Client: What surface of the target does the binder cover?

Consultant: The target is the bacterial ribonuclease VapC. The binder, a nanobody, covers several helices and neighboring loops that mix hydrophobic and charged side chains. All structures and binding outcomes here are computed, not measured.

Client: These are the sequences, numbered sequentially rather than by an antibody scheme.

Target: MTIFFDTNVLVYAQGPGIKGDKARQALTDGGVISVQVVNEFANVLRRKFRLEWNIVAAAVADVRELFDSIRPVDIETHEAAIALAEAHGFSFYDSLIVASALQAGCETLLTEDLQAGRRIDSLVVVNPFAADR

Starting binder: QVQLQESGGGLVQAGGSLRLSCAASGSIEGSILVGWYRQAPGKQREFVAISLGGVLEYAGSVKGRFTISRDNAKNTVYLQMNSLEPEDTAVYYCNVGRGLNRYWGQGTQVTVSA

Backbone model:
Amino acid sequence: MTIFFDTNVLVYAQGPGIKGDKARQALTDGGVISVQVVNEFANVLRRKFRLEWNIVAAAVADVRELFDSIRPVDIETHEAAIALAEAHGFSFYDSLIVASALQAGCETLLTEDLQAGRRIDSLVVVNPFAADR
Amino acid sequence: QVQLQESGGGLVQAGGSLRLSCAASGSIEGSILVGWYRQAPGKQREFVAISLGGVLEYAGSVKGRFTISRDNAKNTVYLQMNSLEPEDTAVYYCNVGRGLNRYWGQGTQVTVSA
Repeated sequence: MTIFFDTNVLVYAQGPGIKGDKARQALTDGGVISVQVVNEFANVLRRKFRLEWNIVAAAVADVRELFDSIRPVDIETHEAAIALAEAHGFSFYDSLIVASALQAGCETLLTEDLQAGRRIDSLVVVNPFAADR
Repeated sequence: QVQLQESGGGLVQAGGSLRLSCAASGSIEGSILVGWYRQAPGKQREFVAISLGGVLEYAGSVKGRFTISRDNAKNTVYLQMNSLEPEDTAVYYCNVGRGLNRYWGQGTQVTVSA
């Protein structure tokens, strides 16, 4: 199983409803994230959910336990992200996520964002929430 | 694992008030989602109130009458219920999320007489 998760999957996993259920189910099967995903998750918890830093730290720790390792973001990932942004018109931070997924050898990127069904080299973008619009 | 125990239910006349408490056996500090649901006889469990971090949401039928709150130091979630109506009669359940897990209490009965 070679699934890379975008930040919005982690955010939905915290919430209620069908999207929350789908996000939690997808994460149970395991996969990959990067430090960029963890950073964005912490930012959402702070800014959208207005959580104090001690609570953000506890929630992030729970998410981190879901993964055996979390990929660093290095200069090679940064350079790959710029090339992806130029080639595909992604935002830079979306390009960092895609670059990390490719470098990890993932076959699937799960996200609500980006165009579902798009193929970038060996990576397929899948929206796990699309059927519940 | 987190165990939840609701209390504060009972029999009350229409127009009255009750405060429900939900005591958790462990810390709820990292729990972003806490909430209250209810189930009347013969009906499906329905949403009453949730707190998703600092964002609060209420079912339309209770908005303005019910208030969800929490005290992390006491590991307790609250539901203040004012202006109770017979239609509020149900078993009320506390719900707390932690990581990928969702925990439910055993429920507390609220009965509102006309």

Each variant changes binder residues in the baseline, the best design so far, and their contact partners are target residues. Take Gly30Pro/Ile50Lys. In CDR1, Gly30 grazes Ala58, Ala59 and Asp62; in CDR2, Ile50 rests on Pro16. What is the expected outcome?

Consultant: Binding is likely impaired. Pro30 only brushes Ala58, and Lys50 still meets Pro16. Proline may constrain the loop, or lysine's charge may suit a nonpolar partner poorly.

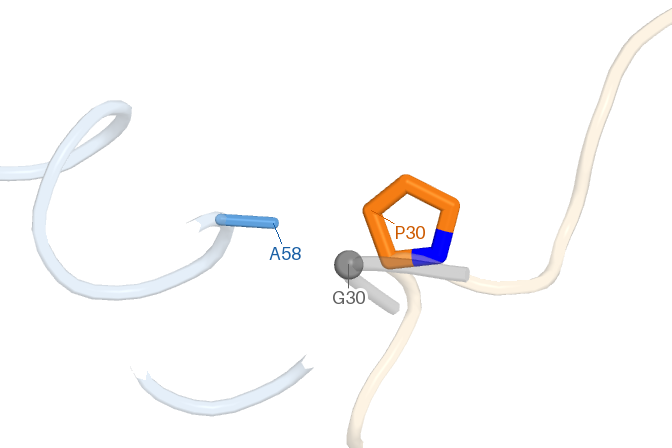
Gly30Pro near target Ala58, with the old side chain gray, the new one orange and target residues blue. Only one of the repeated predictions is pictured each time, with dashes for its possible hydrogen bonds; some don't hold up in repeat predictions, and the text doesn't count them.

Client: In CDR1, Glu29 hydrogen-bonds to Asn54, Gly30 makes only glancing contact, and Ser31 has no steady partner. Is Glu29Tyr/Gly30Phe/Ser31Leu worth pursuing?

Consultant: Yes, it is predicted to bind better and becomes the baseline. Phe30 lies against Asn54, Ile55 and Ala58, Leu31 skims Ile55, and Tyr29 has no stable contact. Covering that helix with a ring plausibly helps, though the changes share the credit.

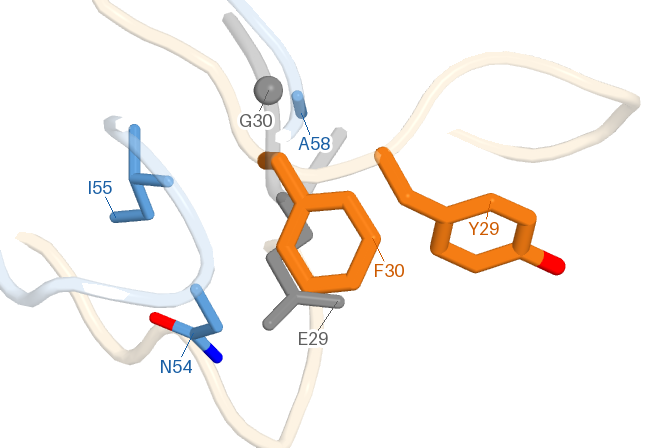
Gly30Phe and Glu29Tyr beside target Asn54, Ile55 and Ala58.

Client: In CDR2, Gly53 brushes Phe49 and Leu51, and Gly54 forms a backbone-to-backbone hydrogen bond with Phe49. Should I prioritize Gly53Val/Gly54Ala?

Consultant: No, predicted binding falls sharply, and no reliable complex emerges. The loop may need glycine's flexibility or small size here.

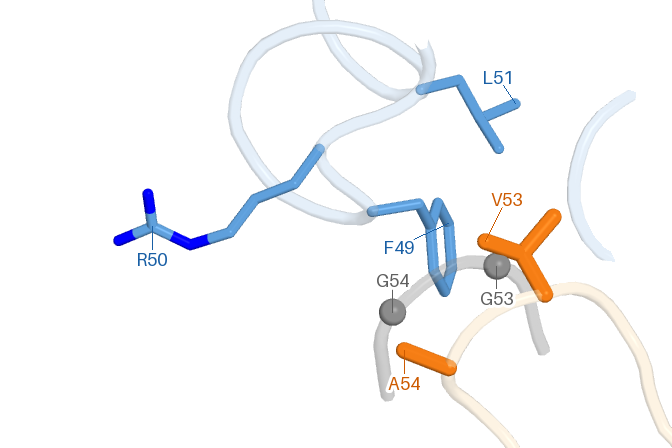
Gly53Val and Gly54Ala near target Phe49, Arg50 and Leu51.

Client: Leu52 contacts Gln14, Gly15 and Phe49, and Val55 also meets Phe49. In CDR3, Arg98 touches Ala58 and forms a salt bridge with Asp62. Does binding go down with Leu52Arg/Val55Tyr/Arg98Asn?

Consultant: Yes, steeply in the prediction, leaving the placement uncertain. Asparagine cannot form that salt bridge, and larger side chains may crowd Phe49.

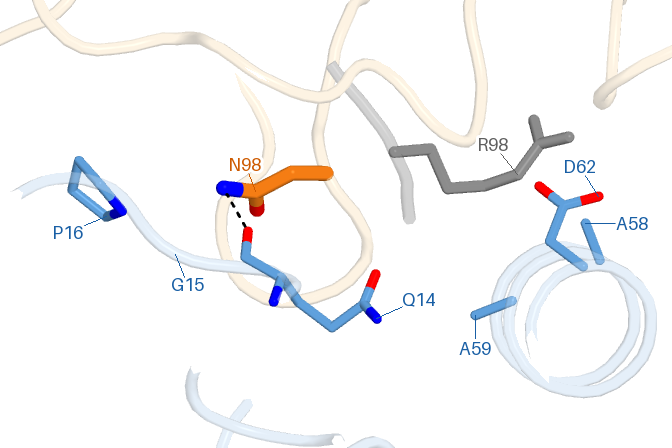
Arg98Asn with target Gln14, Ala58, Ala59 and Asp62.

Client: Phe30 covers Asn54, Ile55 and Ala58, and Ile32 meets Gln14, Leu51 and Ile55. In CDR3, Arg102 hydrogen-bonds to the backbone of Ala13, Gln14 and Gly15 and lies against the like-charged Arg24. Does Phe30Pro/Ile32Arg/Arg102Glu improve or worsen binding?

Consultant: It is expected to worsen it greatly, with no trustworthy binding mode. Losing the ring and putting charge into a hydrophobic patch probably outweigh any attraction between Glu102 and Arg24.

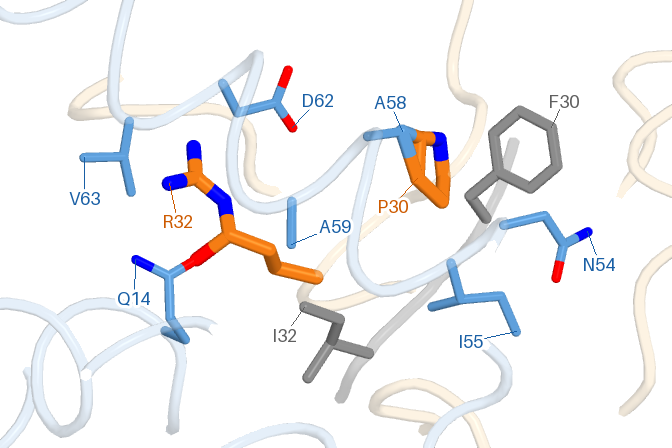
Ile32Arg and Phe30Pro near target Gln14, Ile55, Ala58 and Ala59.

Client: Gly53 sits lightly by Phe49 and Leu51, while Leu100 in CDR3 nestles against Arg24, Leu27 and Leu66. What is expected of Gly53Val/Leu100Met?

Consultant: Binding is likely much impaired, and the docking is unresolved. Val53 appears in an earlier large loss too, so I suspect it, but methionine is not cleared.

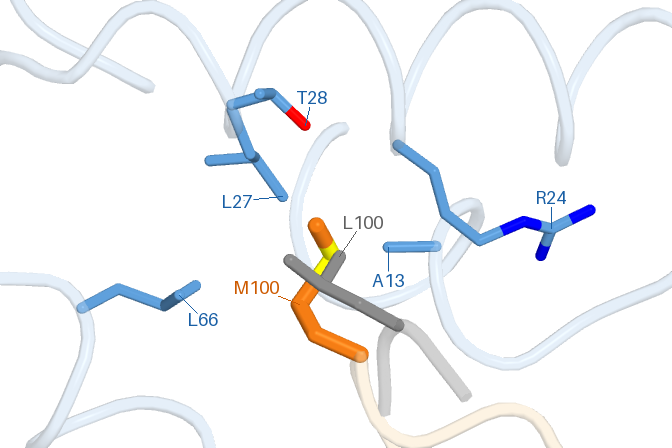
Leu100Met among target Arg24, Leu27 and Leu66.

Client: Gly53 and Gly54 adjoin Phe49, and Arg102 bonds to the backbone from Ala13 to Gly15. Is Gly53Glu/Gly54Ser/Arg102Thr worth pursuing?

Consultant: No, it is predicted to bind worse. The binder shifts: Glu53 reaches Lys48, Ser54 loses the backbone bond, and Thr102 only grazes Arg24. Losing hydrogen bonds in both loops may explain the drop.

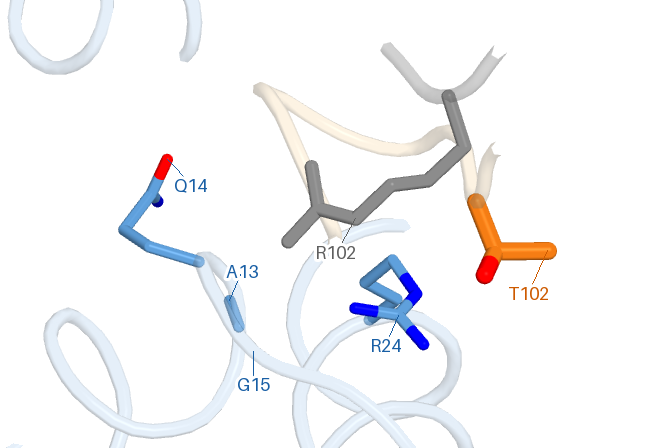
Arg102Thr near target Ala13, Gln14, Gly15 and Arg24.

Client: Phe30 rests on the Ile55 helix, and Leu52 on Gln14, Gly15 and Phe49. Should I prioritize Phe30Gln/Leu52Glu?

Consultant: No, modeled binding falls a long way, without a dependable structure. Both changes replace hydrophobic groups with polar ones, which are probably costly to bury here.

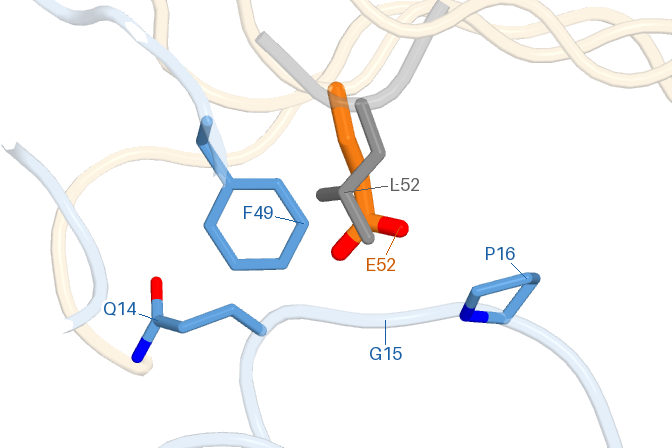
Leu52Glu near target Gln14, Gly15, Pro16 and Phe49.

Client: Ile50 touches Pro16, Arg98 pairs with Asp62, and the backbone of neighboring Gly99 hydrogen-bonds to Gln14. Does binding go down with Ile50Lys/Arg98Gly/Gly99Leu?

Consultant: Yes, the predicted drop is large and the arrangement unclear. Gly98 cannot make the salt bridge, and leucine may not fit where glycine approaches Gln14.

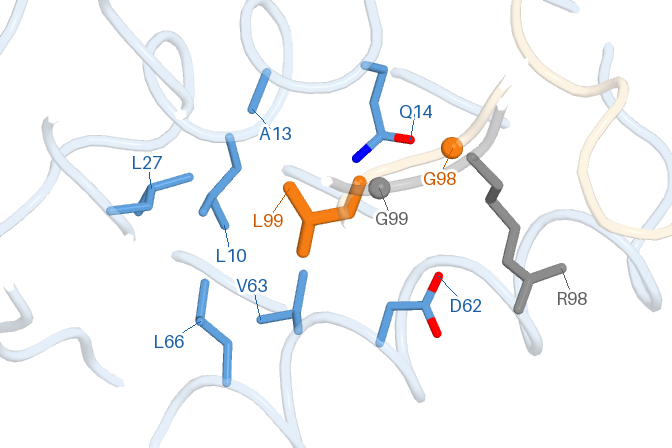
Gly99Leu and Arg98Gly near target Gln14, Asp62 and Leu66.

Client: Phe30 lies along Asn54, Ile55 and Ala58, Leu33 in CDR1 touches Pro16, and Leu52 sits between Gln14 and Phe49. Does Phe30Tyr/Leu33Asn/Leu52Phe improve or worsen binding?

Consultant: It worsens it greatly in the model. Asn33 bonds to the Gln14 backbone and Phe52 meets Gln14, Leu45 and Phe49, but Tyr30 has no lasting contact. The Gly99 bond to Gln14 and the Arg102 bond to Ala13 disappear. The new contacts apparently cannot repay those losses.

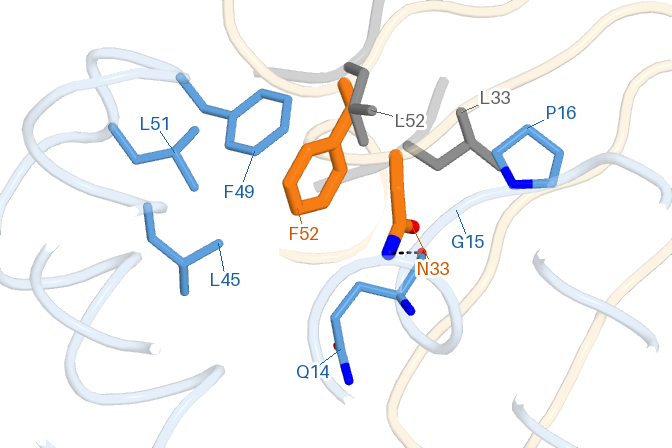
Leu52Phe and Leu33Asn with target Gln14, Pro16, Leu45 and Phe49.

Client: Phe30 and Ile32 both contact Ile55, and Ile32 also meets Gln14 and Leu51. What is the outlook for Phe30Leu/Ile32Tyr?

Consultant: Binding is likely impaired. Leu30 keeps only Ile55. Tyr32 adds a hydrogen bond to Gln14 and reaches Ala59, but the binder's Leu33 leaves Pro16 and Gly99 loses its bond. The bulkier ring may displace its neighbors.

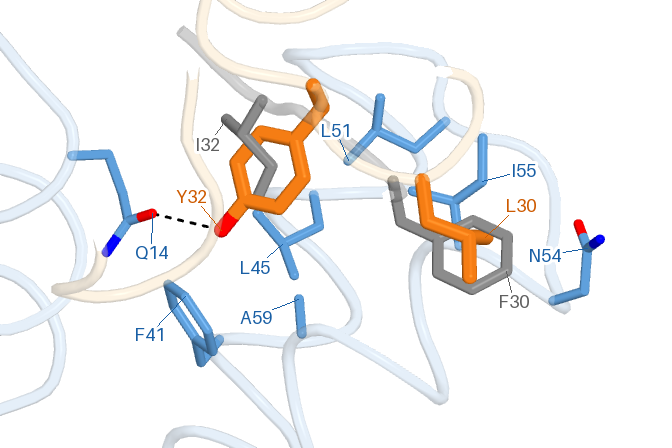
Ile32Tyr and Phe30Leu with target Gln14, Leu51, Ile55 and Ala59.

Client: Gly53 and Gly54 lie beside Phe49, and Arg98 bridges to Asp62. Is Gly53Ile/Gly54Tyr/Arg98Lys worth pursuing?

Consultant: No, it is predicted to bind far worse, with no convincing fit. Lysine keeps the charge, so suspicion falls more on the glycine replacements, particularly another branched residue at 53.

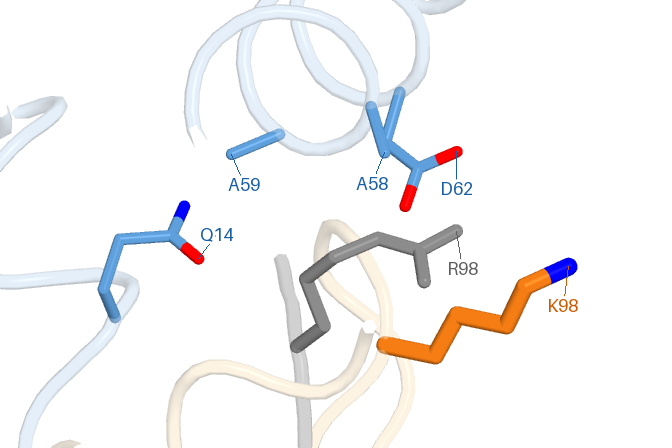
Arg98Lys near target Ala58, Ala59 and Asp62.

Client: Gly54 bonds to the Phe49 backbone, Val55 leans on Phe49, and Gly99 bonds to Gln14. Should I prioritize Gly54Asp/Val55Gln/Gly99Gln?

Consultant: No, expected binding falls. Asp54 keeps the backbone bond and touches Arg50, so that bond does not require glycine. Gln55 and Gln99 bond to the backbones of Lys48 and Asp62, respectively. However, Gly99's link to Gln14 is gone and the binder's Ile32 leaves Gln14 and Ile55, which may cost more.

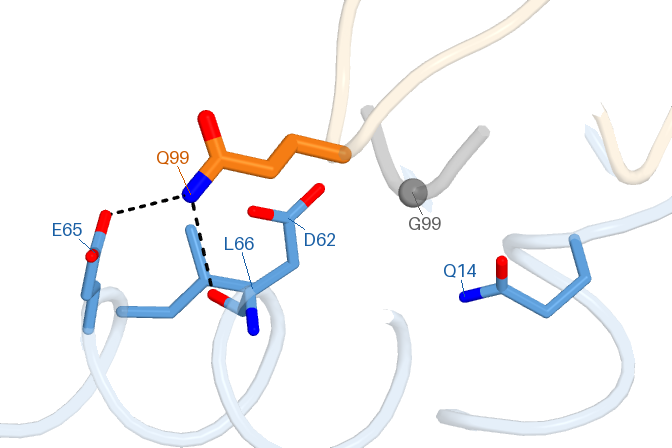
Gly99Gln with target Gln14, Asp62, Glu65 and Leu66.

Client: Leu52 contacts Gln14, Gly15 and Phe49; Leu100 contacts Arg24, Leu27 and Leu66. Does binding go down with Leu52Gln/Leu100Gln?

Consultant: Yes, heavily by prediction, and the binder finds no well-defined position. Glutamine is close to leucine in size, so polarity at one or both sites is the likelier problem.

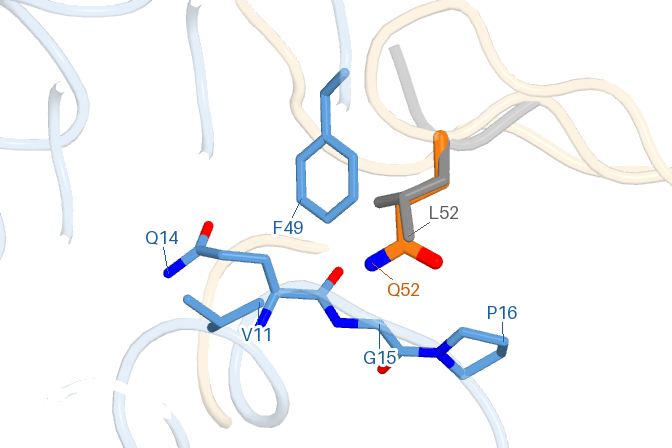
Leu52Gln laid onto the baseline's pose, near target Gln14, Gly15 and Phe49.

Client: Neither Leu56 in CDR2 nor Asn101 in CDR3 has a steady target contact. Does Leu56Ile/Asn101Arg improve or worsen binding?

Consultant: It is predicted to improve it, and both changes join the baseline. Arg101 forms a salt bridge with Asp62, while Ile56 stays out of contact. The binder's Tyr29 now hydrogen-bonds to Asn54 and settles against Asn54 and Ile55. The added charge pairing is a plausible cause, though not isolated.

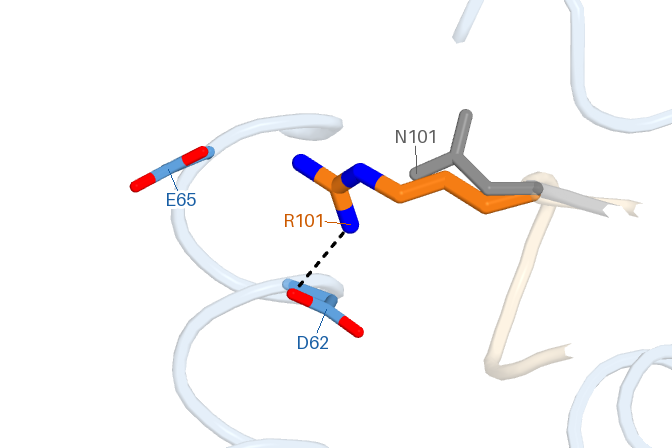
Asn101Arg near target Asp62 and Glu65.

Client: Tyr29 holds those contacts with Asn54 and Ile55, and Ile32 meets Gln14, Leu51 and Ile55. What is expected of Tyr29Glu/Ile32Leu?

Consultant: Binding is likely much impaired. Glu29 has no steady partner, Leu32 misses Ile55, and the binder's Phe30 loses Asn54. Uncovering this helix probably accounts for the loss.

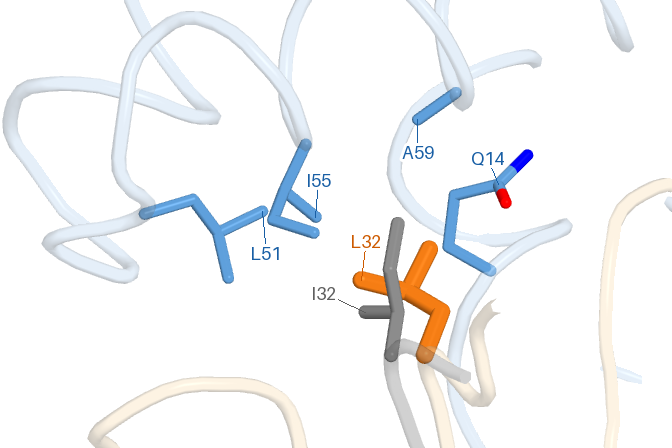
Ile32Leu with target Gln14, Leu51, Ile55 and Ala59.

Client: Leu52 touches Gln14, Gly15 and Phe49. Arg102 bonds to the backbone from Ala13 to Gly15, next to Arg24. Is Leu52Ile/Arg102Gln worth pursuing?

Consultant: Yes, it is predicted to bind better and becomes the baseline. Ile52 keeps only Phe49, and Gln102 rests on Arg24 without the backbone bonds. Those reduced contacts do not explain the gain. Removing repulsion from Arg24 may help, but the Glu102 and Thr102 variants also remove it and, with their other changes, fare worse.

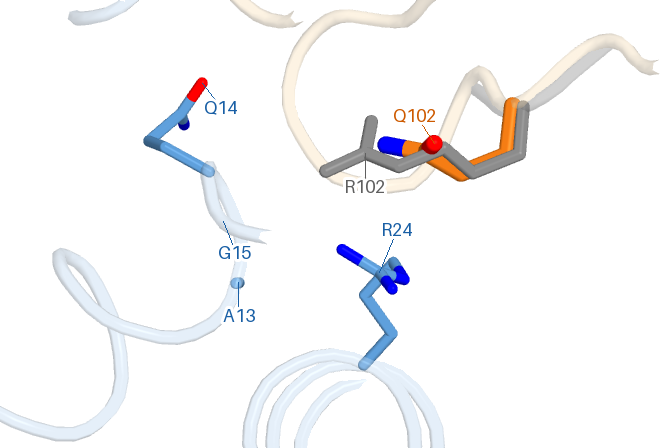
Arg102Gln near target Ala13, Gln14, Gly15 and Arg24.

Client: Which design is best overall?

Consultant: That one, carrying Glu29Tyr/Gly30Phe/Ser31Leu/Leu52Ile/Leu56Ile/Asn101Arg/Arg102Gln. It is predicted to bind far better than the start, with a confidently modeled interface.

Final binder: QVQLQESGGGLVQAGGSLRLSCAASGSIYFLILVGWYRQAPGKQREFVAISIGGVIEYAGSVKGRFTISRDNAKNTVYLQMNSLEPEDTAVYYCNVGRGLRQYWGQGTQVTVSA

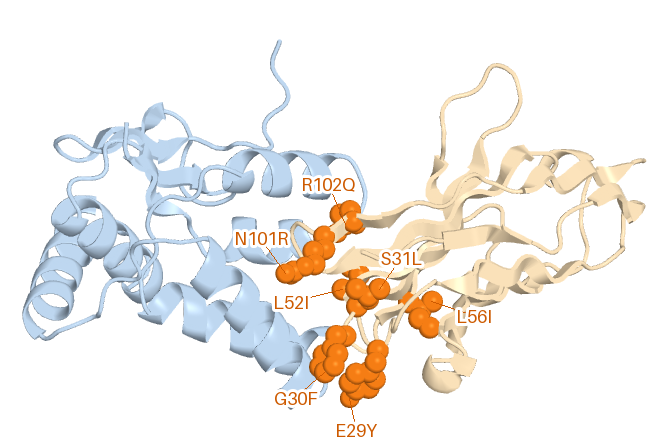
The whole final complex, with the target pale blue, the binder pale orange and side chains that differ from the start as orange spheres.

Client: What does this target want from a binder?

Consultant: The predictions favor hydrophobic cover with charge pairing at Asp62. In CDR1, that means Tyr29 and Phe30 over the target's Asn54 and Ile55, and Ile32 against its Gln14, Leu51 and Ile55. The binder's Leu33 and Ile50 cover Pro16. In CDR2, aliphatic Ile52 and Val55 meet Phe49, with glycines at 53 and 54 and a backbone bond from the latter. In CDR3, Arg98 and Arg101 pair with Asp62, Gly99 bonds to Gln14, Leu100 lies against Arg24 and Leu66, and neutral Gln102 sits beside Arg24.

They disfavor branched residues at binder position 53, polar or aromatic ones at 52, and replacing Phe30, Ile32, Arg98, Gly99 or Leu100. Every variant combines changes, so these preferences are inferences, but new hydrogen bonds that come at the expense of existing packing repeatedly accompany weaker predicted binding.